Our target is a DUF6898 domain-containing protein from Rhodospirillales. The site spans strands, their adjoining loops and a neighbouring helical surface.

Here is the target sequence: MGHSGMKDSDVIIEFIQIGAYVKVSAMHTPTMTEAVIVGPPSAGELVLQNNALRKLRYLLAKSETAGEGARGLVV

And here is our starting antibody Fv: VH: QVQLQQSGPEDVKPGASVKISCKASGYSITSDLHLWNWVKQSPGKGLEWLAHILFDGSAYYNPSLKSRATLTVDKSSSTVYLELRSLTSEDSSVYYCARTSDVGDDIYIEYWGQGTTVTVSS VL: DIVMTQTPSSLPVSLGDQASISCRSSQSLLYGDDYTLLEWYLQKPGQSPKLLIYKVSNRFSGVPDRFSGSGSGTDFTLKISRVEAEDLGIYYCFQESSLPLTFGAGTKLELK

The predicted pose of the binder on its target:
């Protein structure tokens, strides 16, 4: 049984403008696991946030089986 | 790994339009956030960034295109298109498609197509 | 538009020389928490451009450690510690700090 059941209250999301792009950080505070994505602001905050959360859910699930921290490339 | 394959060379007359395709293979499971860029290289000159597009159709165009370009996507085939209209001899160039990385928190252009030569001659 | 000025336009070298290529932006590329989207590309004859350096100083995977990038704000440098034949071609700097994205005019690294 994995513990990939992420609660919204356990996640801190930050948006940081970096030149022509936005960096979105989604941090799962109980595990200190962080997913970061970079995308154009024209995608909109909801799309950017959902992509960061999707990556975070993947990293949490991978971390439970491998014991690894956050990674950039997810396959 | 991602590979970008562009359509073949175009020989056209001034005033015509061309539509260049760029098809990706080896598609990554990330993400609607990939930016598909088009870059122009004129004979004996450097690189000029033209435009980029997301798979949702959101695009930004370099003002130097003077509204003569349209980018479109076909998400089902992982193909991006550049249409250039009202061509002049100054549009004779090699056109590259190029996609951003899908790694980490960094953004850069990682994958380049082989280029498509467009020749505009009367 | 941010103008990227590369110098020199042509850099003749002998194999084994150190080479240094300058790129200056018309506006600071420093953004946010010291985040600088400045990249270097190499285009060899008959090939598409290939990424060498991203975020000023990070070597892309597979790029030899004889390549190094440095700089901040408006002034950036690419150095090659010992030029090899496979390093010949045209080098471009590229900024992603402001739309439209812009390349430098290029520096041709060539044999004397």
């Amino acid at each position: 049984m994995g513990h990939s059941g992420m609660k919204d209250s356990d996640v801190i999301i930050e948006f940081i403008q970096i030149g022509a792009y936005v960096k979105v950080s989604a941090m799962h505070t109980p595990t200190m696991t962080e997913a970061v994505i970079v995308g154009p602001p024209s995608a909109g905050e909801l799309v950017l946030q959902n992509n960061a959360l999707r990556k975070l859910r993947y990293l949490l699930a991978k971390s439970e089986t491998a014991g690894e921290g956050a990674r950039g490339l997810v396959v | 790994q991602v590979q970008l394959q562009q359509s073949g060379p175009e020989d056209v007359k001034p005033g015509a339009s061309v539509k260049i395709s760029c098809k990706a293979s080896g598609y990554s499971i990330t993400s609607d956030l990939h930016l598909w860029n088009w870059v122009k290289q004129s004979p004996g000159k450097g690189l000029e960034w033209l435009a980029h597009i997301l798979f949702d159709g959101s695009a930004y165009y370099n003002p130097s295109l003077k509204s003569r370009a349209t980018l479109t996507v076909d998400k089902s085939s992982s193909t991006v298109y550049l249409e250039l209209r009202s061509l002049t001899s100054e549009d004779s160039s090699v056109y590259y498609c190029a996609r951003t990385s899908d790694v980490g928190d960094d953004i850069y252009i990682e994958y380049w197509g082989q280029g498509t030569t467009v020749t505009v001659s009367s | 538009d941010i103008v990227m000025t590369q110098t020199p336009s042509s850099l003749p070298v002998s194999l084994g020389d150190q080479a240094s290529i300058s790129c200056r932006s018309s506006q600071s590329l420093l953004y946010g928490d010291d985040y600088t989207l400045l990249e270097w590309y190499l285009q060899k004859p008959g090939q598409s451009p290939k990424l060498l350096i991203y975020k000023v100083s990070n070597r892309f995977s597979g790029v030899p450690d004889r390549f190094s990038g440095s700089g901040s704000g408006t002034d950036f440098t690419l150095k090659i510690s010992r030029v090899e034949a496979e390093d010949l071609g045209i080098y471009y700097c590229f900024q992603e700090s402001s739309l439209p994205l812009t390349f430098g005019a290029g520096t041709k690294l060539e044999l004397k």

Numbering runs sequentially along each chain, without an antibody numbering scheme. All structures and binding outcomes here are computed predictions, not measurements.

At the start, the light chain sits against the target's I18, G19, A20 and Y21. The heavy chain shares Y21 and extends over strand residues V36 to V38, past P40, to helical A43, L48 and N51. Each trial modifies the best design so far, which we call the parent sequence.

## Trial 1

We begin with heavy-chain D32N+G104L and light-chain Y31M. D32 grazes target N51, G104 grazes target V36 and K55, and Y31 rests against target I18 and G19. Consider these changes together: they tend to worsen predicted binding. No reliable pose emerges, so we cannot tell which is responsible.

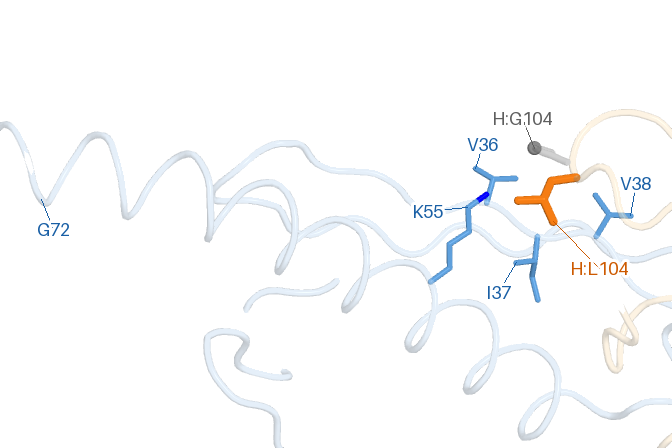
Heavy-chain G104L near target V36, I37, V38 and K55, with the old side chain gray, the new one orange and target residues blue. In every panel, a dashed line is a polar contact in that particular model; the description keeps to bonds found in a majority of the models.

## Trial 2

In heavy-chain S31K+L54M, the old serine skims target N51, and the leucine lies against target P40 and A43. Predicted affinity after these changes is about the same, so we keep the parent sequence. The lysine finds no lasting partner, while methionine meets the same residues as leucine, apparently trading one adequate hydrophobic side chain for another.

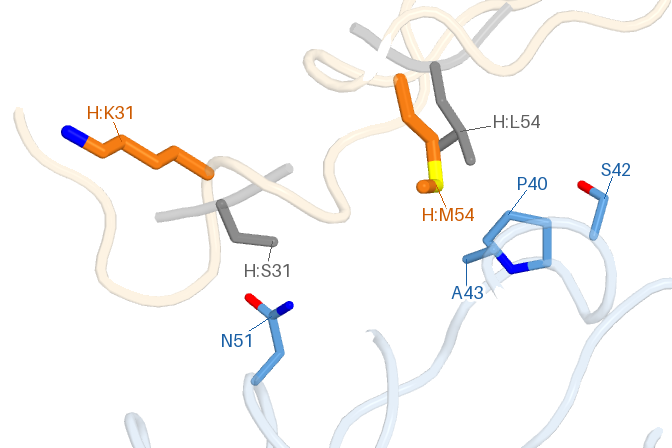
Heavy-chain S31K+L54M with target P40, S42, A43 and N51.

## Trial 3

Now we pair heavy-chain V103I with light-chain L37I. V103 has no stable target contact, whereas L37 leans on target Y21. Next to the parent sequence, this variant is predicted to bind worse, and we drop it. Its pose is uncertain. Isoleucine branches closer to the backbone than leucine and might fit poorly beside Y21, but either change could be responsible.

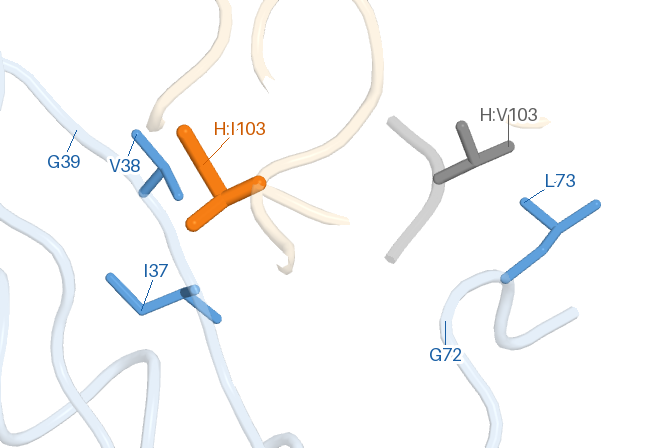
Heavy-chain V103I, overlaid on the earlier design's pose, near target I37, V38 and G39.

## Trial 4

Light-chain L101F changes a CDR-L3 leucine that only brushes target A20 and Y21. The binder with L101F is expected to bind more avidly than the parent sequence, and we carry it forward. Phenylalanine now packs against both residues. Its broad ring probably fills space that leucine leaves open, burying more nonpolar surface.

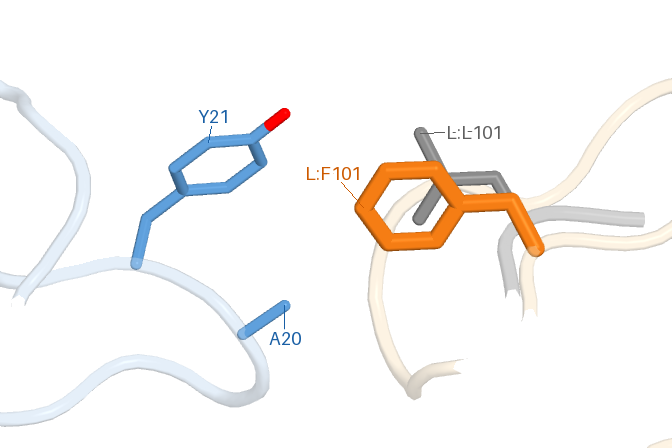
Light-chain L101F beside target A20 and Y21.

## Trial 5

Here we have heavy-chain L35I and light-chain Y31F+L99I. L35 touches target Y21 and P40, Y31 covers target I18 and G19, and L99 meets target A20. Taken together, these changes tend to worsen modelled binding sharply, and we discard them. There is no dependable pose to explain why, but notice that chemically conservative changes still alter branching or remove a hydroxyl.

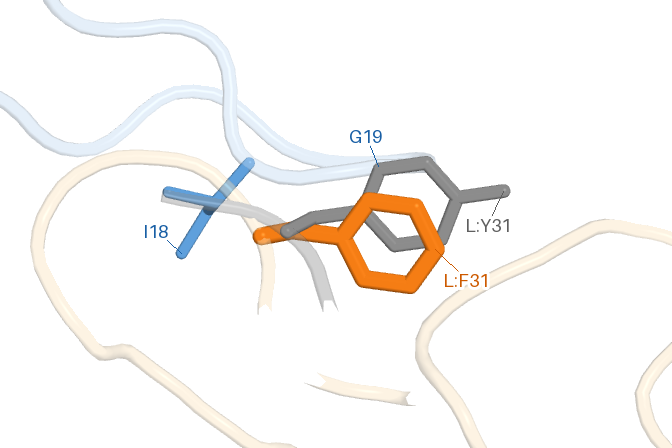
Light-chain Y31F beside target I18 and G19.

## Trial 6

Light-chain Y31I+L37I alters CDR-L1, where the tyrosine contacts target I18 and G19 and the leucine contacts target Y21. Predicted affinity after this pair is greatly reduced, so the parent sequence stays. The binder cannot be placed with confidence. Perhaps isoleucine reproduces neither tyrosine's flat face nor leucine's shape.

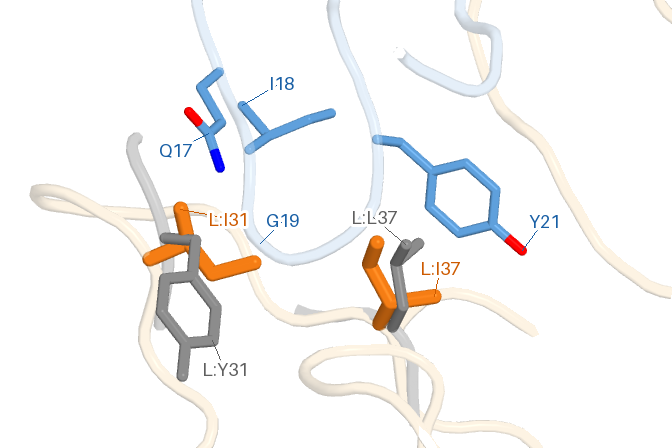
Light-chain Y31I+L37I with target Q17, I18, G19 and Y21.

## Trial 7

We combine heavy-chain I107F with light-chain Y31R+L37V. I107, in CDR-H3, sits against target Y21 and V38; Y31 meets target I18 and G19, and L37 meets target Y21. Compared with the parent sequence, the variant is predicted to bind far worse, and we set it aside. No trustworthy pose results. Reshaping two neighbours of Y21 while adding a charge near I18 may disrupt this largely nonpolar patch.

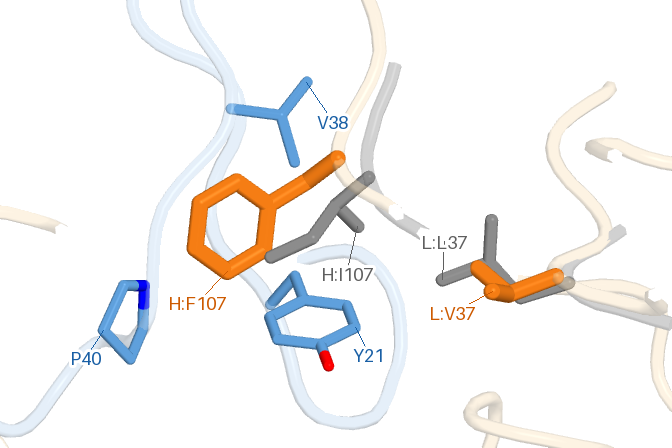
Heavy-chain I107F and light-chain L37V with target Y21, V38 and P40.

## Trial 8

Next come heavy-chain L54V and light-chain L37F. L54, in CDR-H2, rests on target P40 and A43, and L37 on target Y21. By prediction, this binder should hold the target far more avidly than the parent sequence, and both changes go forward.

The smaller valine keeps P40 and A43, while phenylalanine keeps Y21 and also reaches target I18. A ring bridging those two strand residues is a plausible explanation, although this trial does not separate the changes.

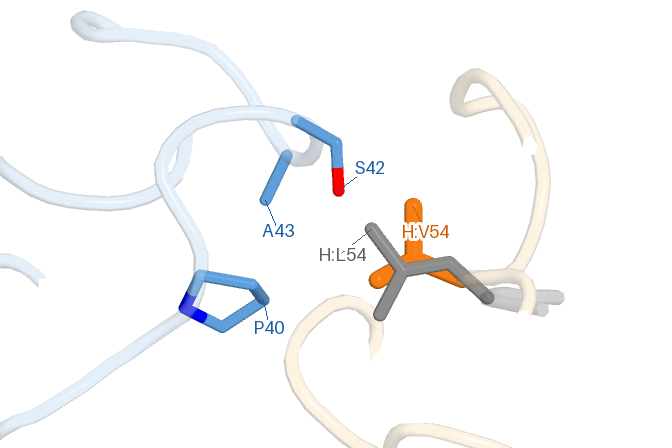
Heavy-chain L54V with target P40, S42 and A43.

## Trial 9

Heavy-chain G104M replaces a CDR-H3 glycine whose backbone now hydrogen-bonds to the backbone of target V38. Consider this change alone: it tends to weaken predicted binding, so glycine stays.

The hydrogen bond survives, methionine reaches target I37 and K55, and heavy-chain V54 picks up target S42. Meanwhile, heavy-chain L33 loses target V47 and L48, and heavy-chain V103 loses target I37. With gains and losses mixed, the contacts offer no clear explanation.

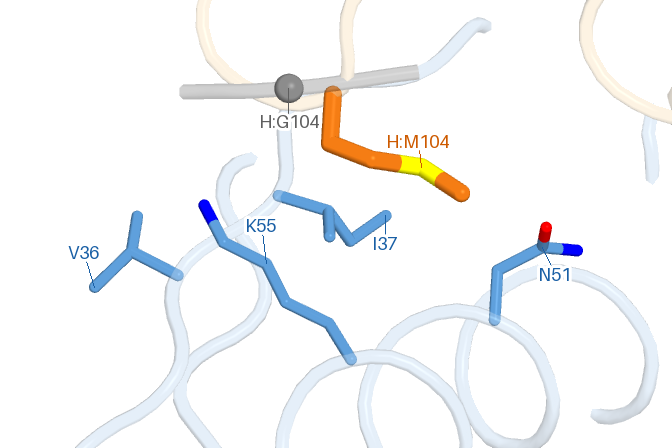
Heavy-chain G104M with target V36, I37, N51 and K55.

## Trial 10

Now take heavy-chain L35Q and light-chain Y31L+E96N. L35 contacts target Y21 and P40, Y31 contacts target I18 and G19, and E96 both touches and hydrogen-bonds to target Y21. Computed affinity after these changes falls steeply, and we keep none. The pose is unresolved, but a polar glutamine may suit the hydrophobic contact poorly, and the shorter asparagine may miss the hydrogen bond.

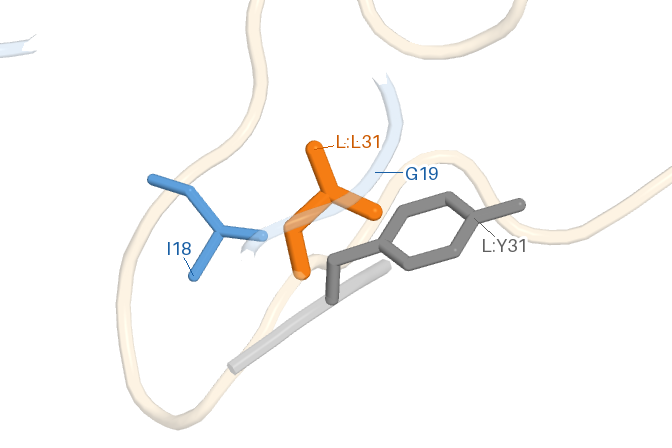
Light-chain Y31L beside target I18 and G19.

## Trial 11

Heavy-chain D105L replaces a CDR-H3 aspartate lying against target V36. Next to the parent sequence, this variant is predicted to bind much worse, so aspartate remains. Leucine makes no persistent target contact, even though it might seem a natural partner for valine. The aspartate may help shape the loop or favor a solvent-facing position, though the contacts cannot establish that.

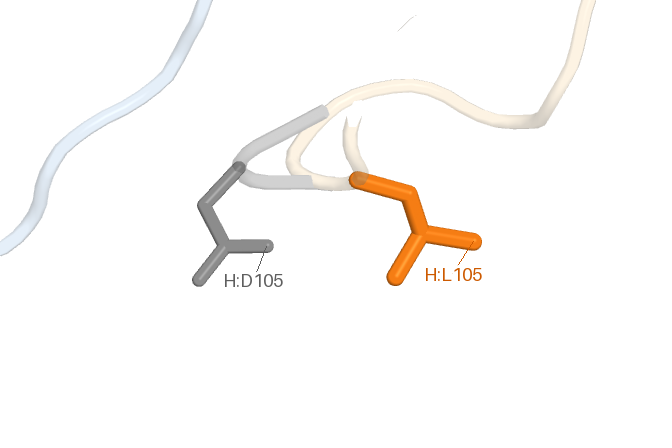
Heavy-chain D105L, with the old binder overlaid on the new pose and no target residue near enough to draw.

## Trial 12

Light-chain F101L restores the original leucine where phenylalanine presses against target A20 and Y21. The binder with F101L is expected to bind far less avidly than the parent sequence, so we retain the ring.

Leucine merely grazes Y21. Elsewhere, heavy-chain D32 loses its hydrogen bond to target N51, and light-chain Y35 loses target V38. This agrees with trial 4 and suggests that the ring helps seat the wider interface.

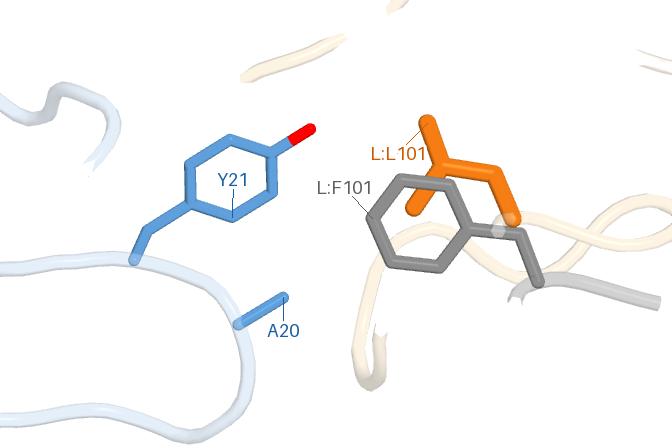
Light-chain F101L beside target A20 and Y21.

## Trial 13

We pair heavy-chain G104L with light-chain S97Q. Both old residues make backbone-to-backbone hydrogen bonds, G104 with target V38 and S97 with target A20. Consider the pair, which tends to worsen predicted binding greatly and is not kept.

Glutamine preserves the A20 bond, but leucine loses the V38 bond and touches target K55. Heavy-chain D32 loses target V47 and its bond to N51, heavy-chain V54 loses target A43, and heavy-chain V103 gains N51. The missing hydrogen bonds may explain the decline, though we cannot assign it to either change.

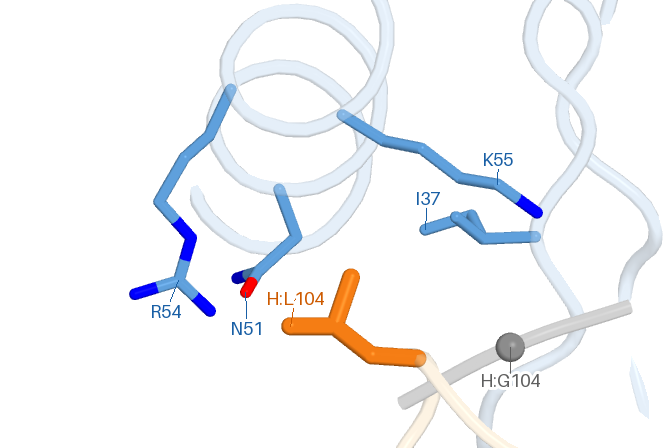
Heavy-chain G104L with target I37, N51, R54 and K55.

## Trial 14

Here are heavy-chain V54F+S58M and light-chain F101G. V54 touches target P40 and A43, S58 skims target S42, and F101 covers target A20 and Y21. Predicted affinity after these changes is much lower, and the parent sequence stands. We get no reliable pose. Losing the ring at 101 is a likely contributor, given trial 12, and the added CDR-H2 bulk may also matter.

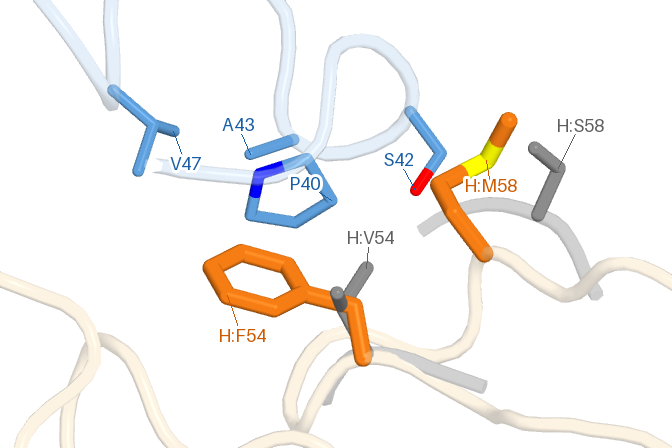
Heavy-chain V54F+S58M with target P40, S42, A43 and V47.

## Trial 15

We turn to heavy-chain D32E+G104L+D106Y. D32, in CDR-H1, touches target V47 and hydrogen-bonds to target N51. G104 bonds to the backbone of target V38, a residue D106 only brushes. Next to the parent sequence, this variant is predicted to bind better, and we adopt all three changes.

Each new residue keeps its predecessor's contacts, including the hydrogen bonds lost in trial 13. Heavy-chain I107 gains target G39, while heavy-chain L33 and V103 lose the same contacts as in trial 9, so those losses need not be harmful. The loops may settle differently, but no single change can take the credit.

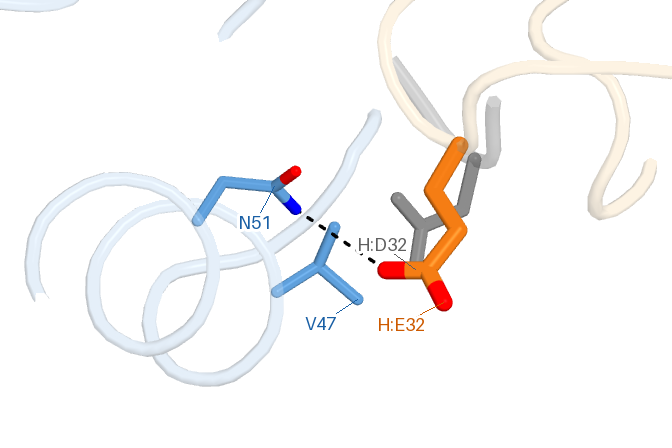
Heavy-chain D32E beside target V47 and N51.

## The resulting design

The best design overall carries heavy-chain D32E+L54V+G104L+D106Y and light-chain L37F+L101F. It is predicted to bind far better than the start, with a confidently modelled interface.

Here is its sequence: VH: QVQLQQSGPEDVKPGASVKISCKASGYSITSELHLWNWVKQSPGKGLEWLAHIVFDGSAYYNPSLKSRATLTVDKSSSTVYLELRSLTSEDSSVYYCARTSDVLDYIYIEYWGQGTTVTVSS VL: DIVMTQTPSSLPVSLGDQASISCRSSQSLLYGDDYTFLEWYLQKPGQSPKLLIYKVSNRFSGVPDRFSGSGSGTDFTLKISRVEAEDLGIYYCFQESSLPFTFGAGTKLELK

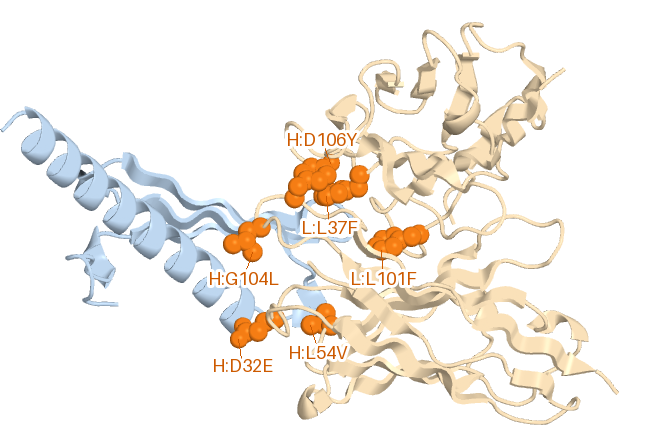
The whole final complex, with the target pale blue, the binder pale orange and side chains that differ from the start as orange spheres.

So what does this target want? The predictions favor a hydrophobic, ring-rich enclosure around target I18 to Y21. Light-chain F101, against A20 and Y21, has the clearest support. Light-chain F37 spans target I18, Y21 and V38, with light-chain Y31 and Y35 also covering I18. Heavy-chain L35 and I107 supply aliphatic packing against Y21, and light-chain E96 hydrogen-bonds to it.

Around that core, the predictions favor a modest hydrophobic residue at heavy-chain 54, facing target P40 and A43, and a hydrogen-bonding acid at heavy-chain 32 for target N51. They also favor preserving the backbone bonds from light-chain 97 to target A20 and from heavy-chain 104 to target V38. Whether a large side chain suits 104 appears to depend on the accompanying changes.

The predictions argue against shrinking light-chain F101 or replacing heavy-chain D105 with leucine. More tentatively, because these changes always come with others, they favor keeping light-chain Y31 and heavy-chain L35, and avoiding isoleucine or valine at light-chain 37.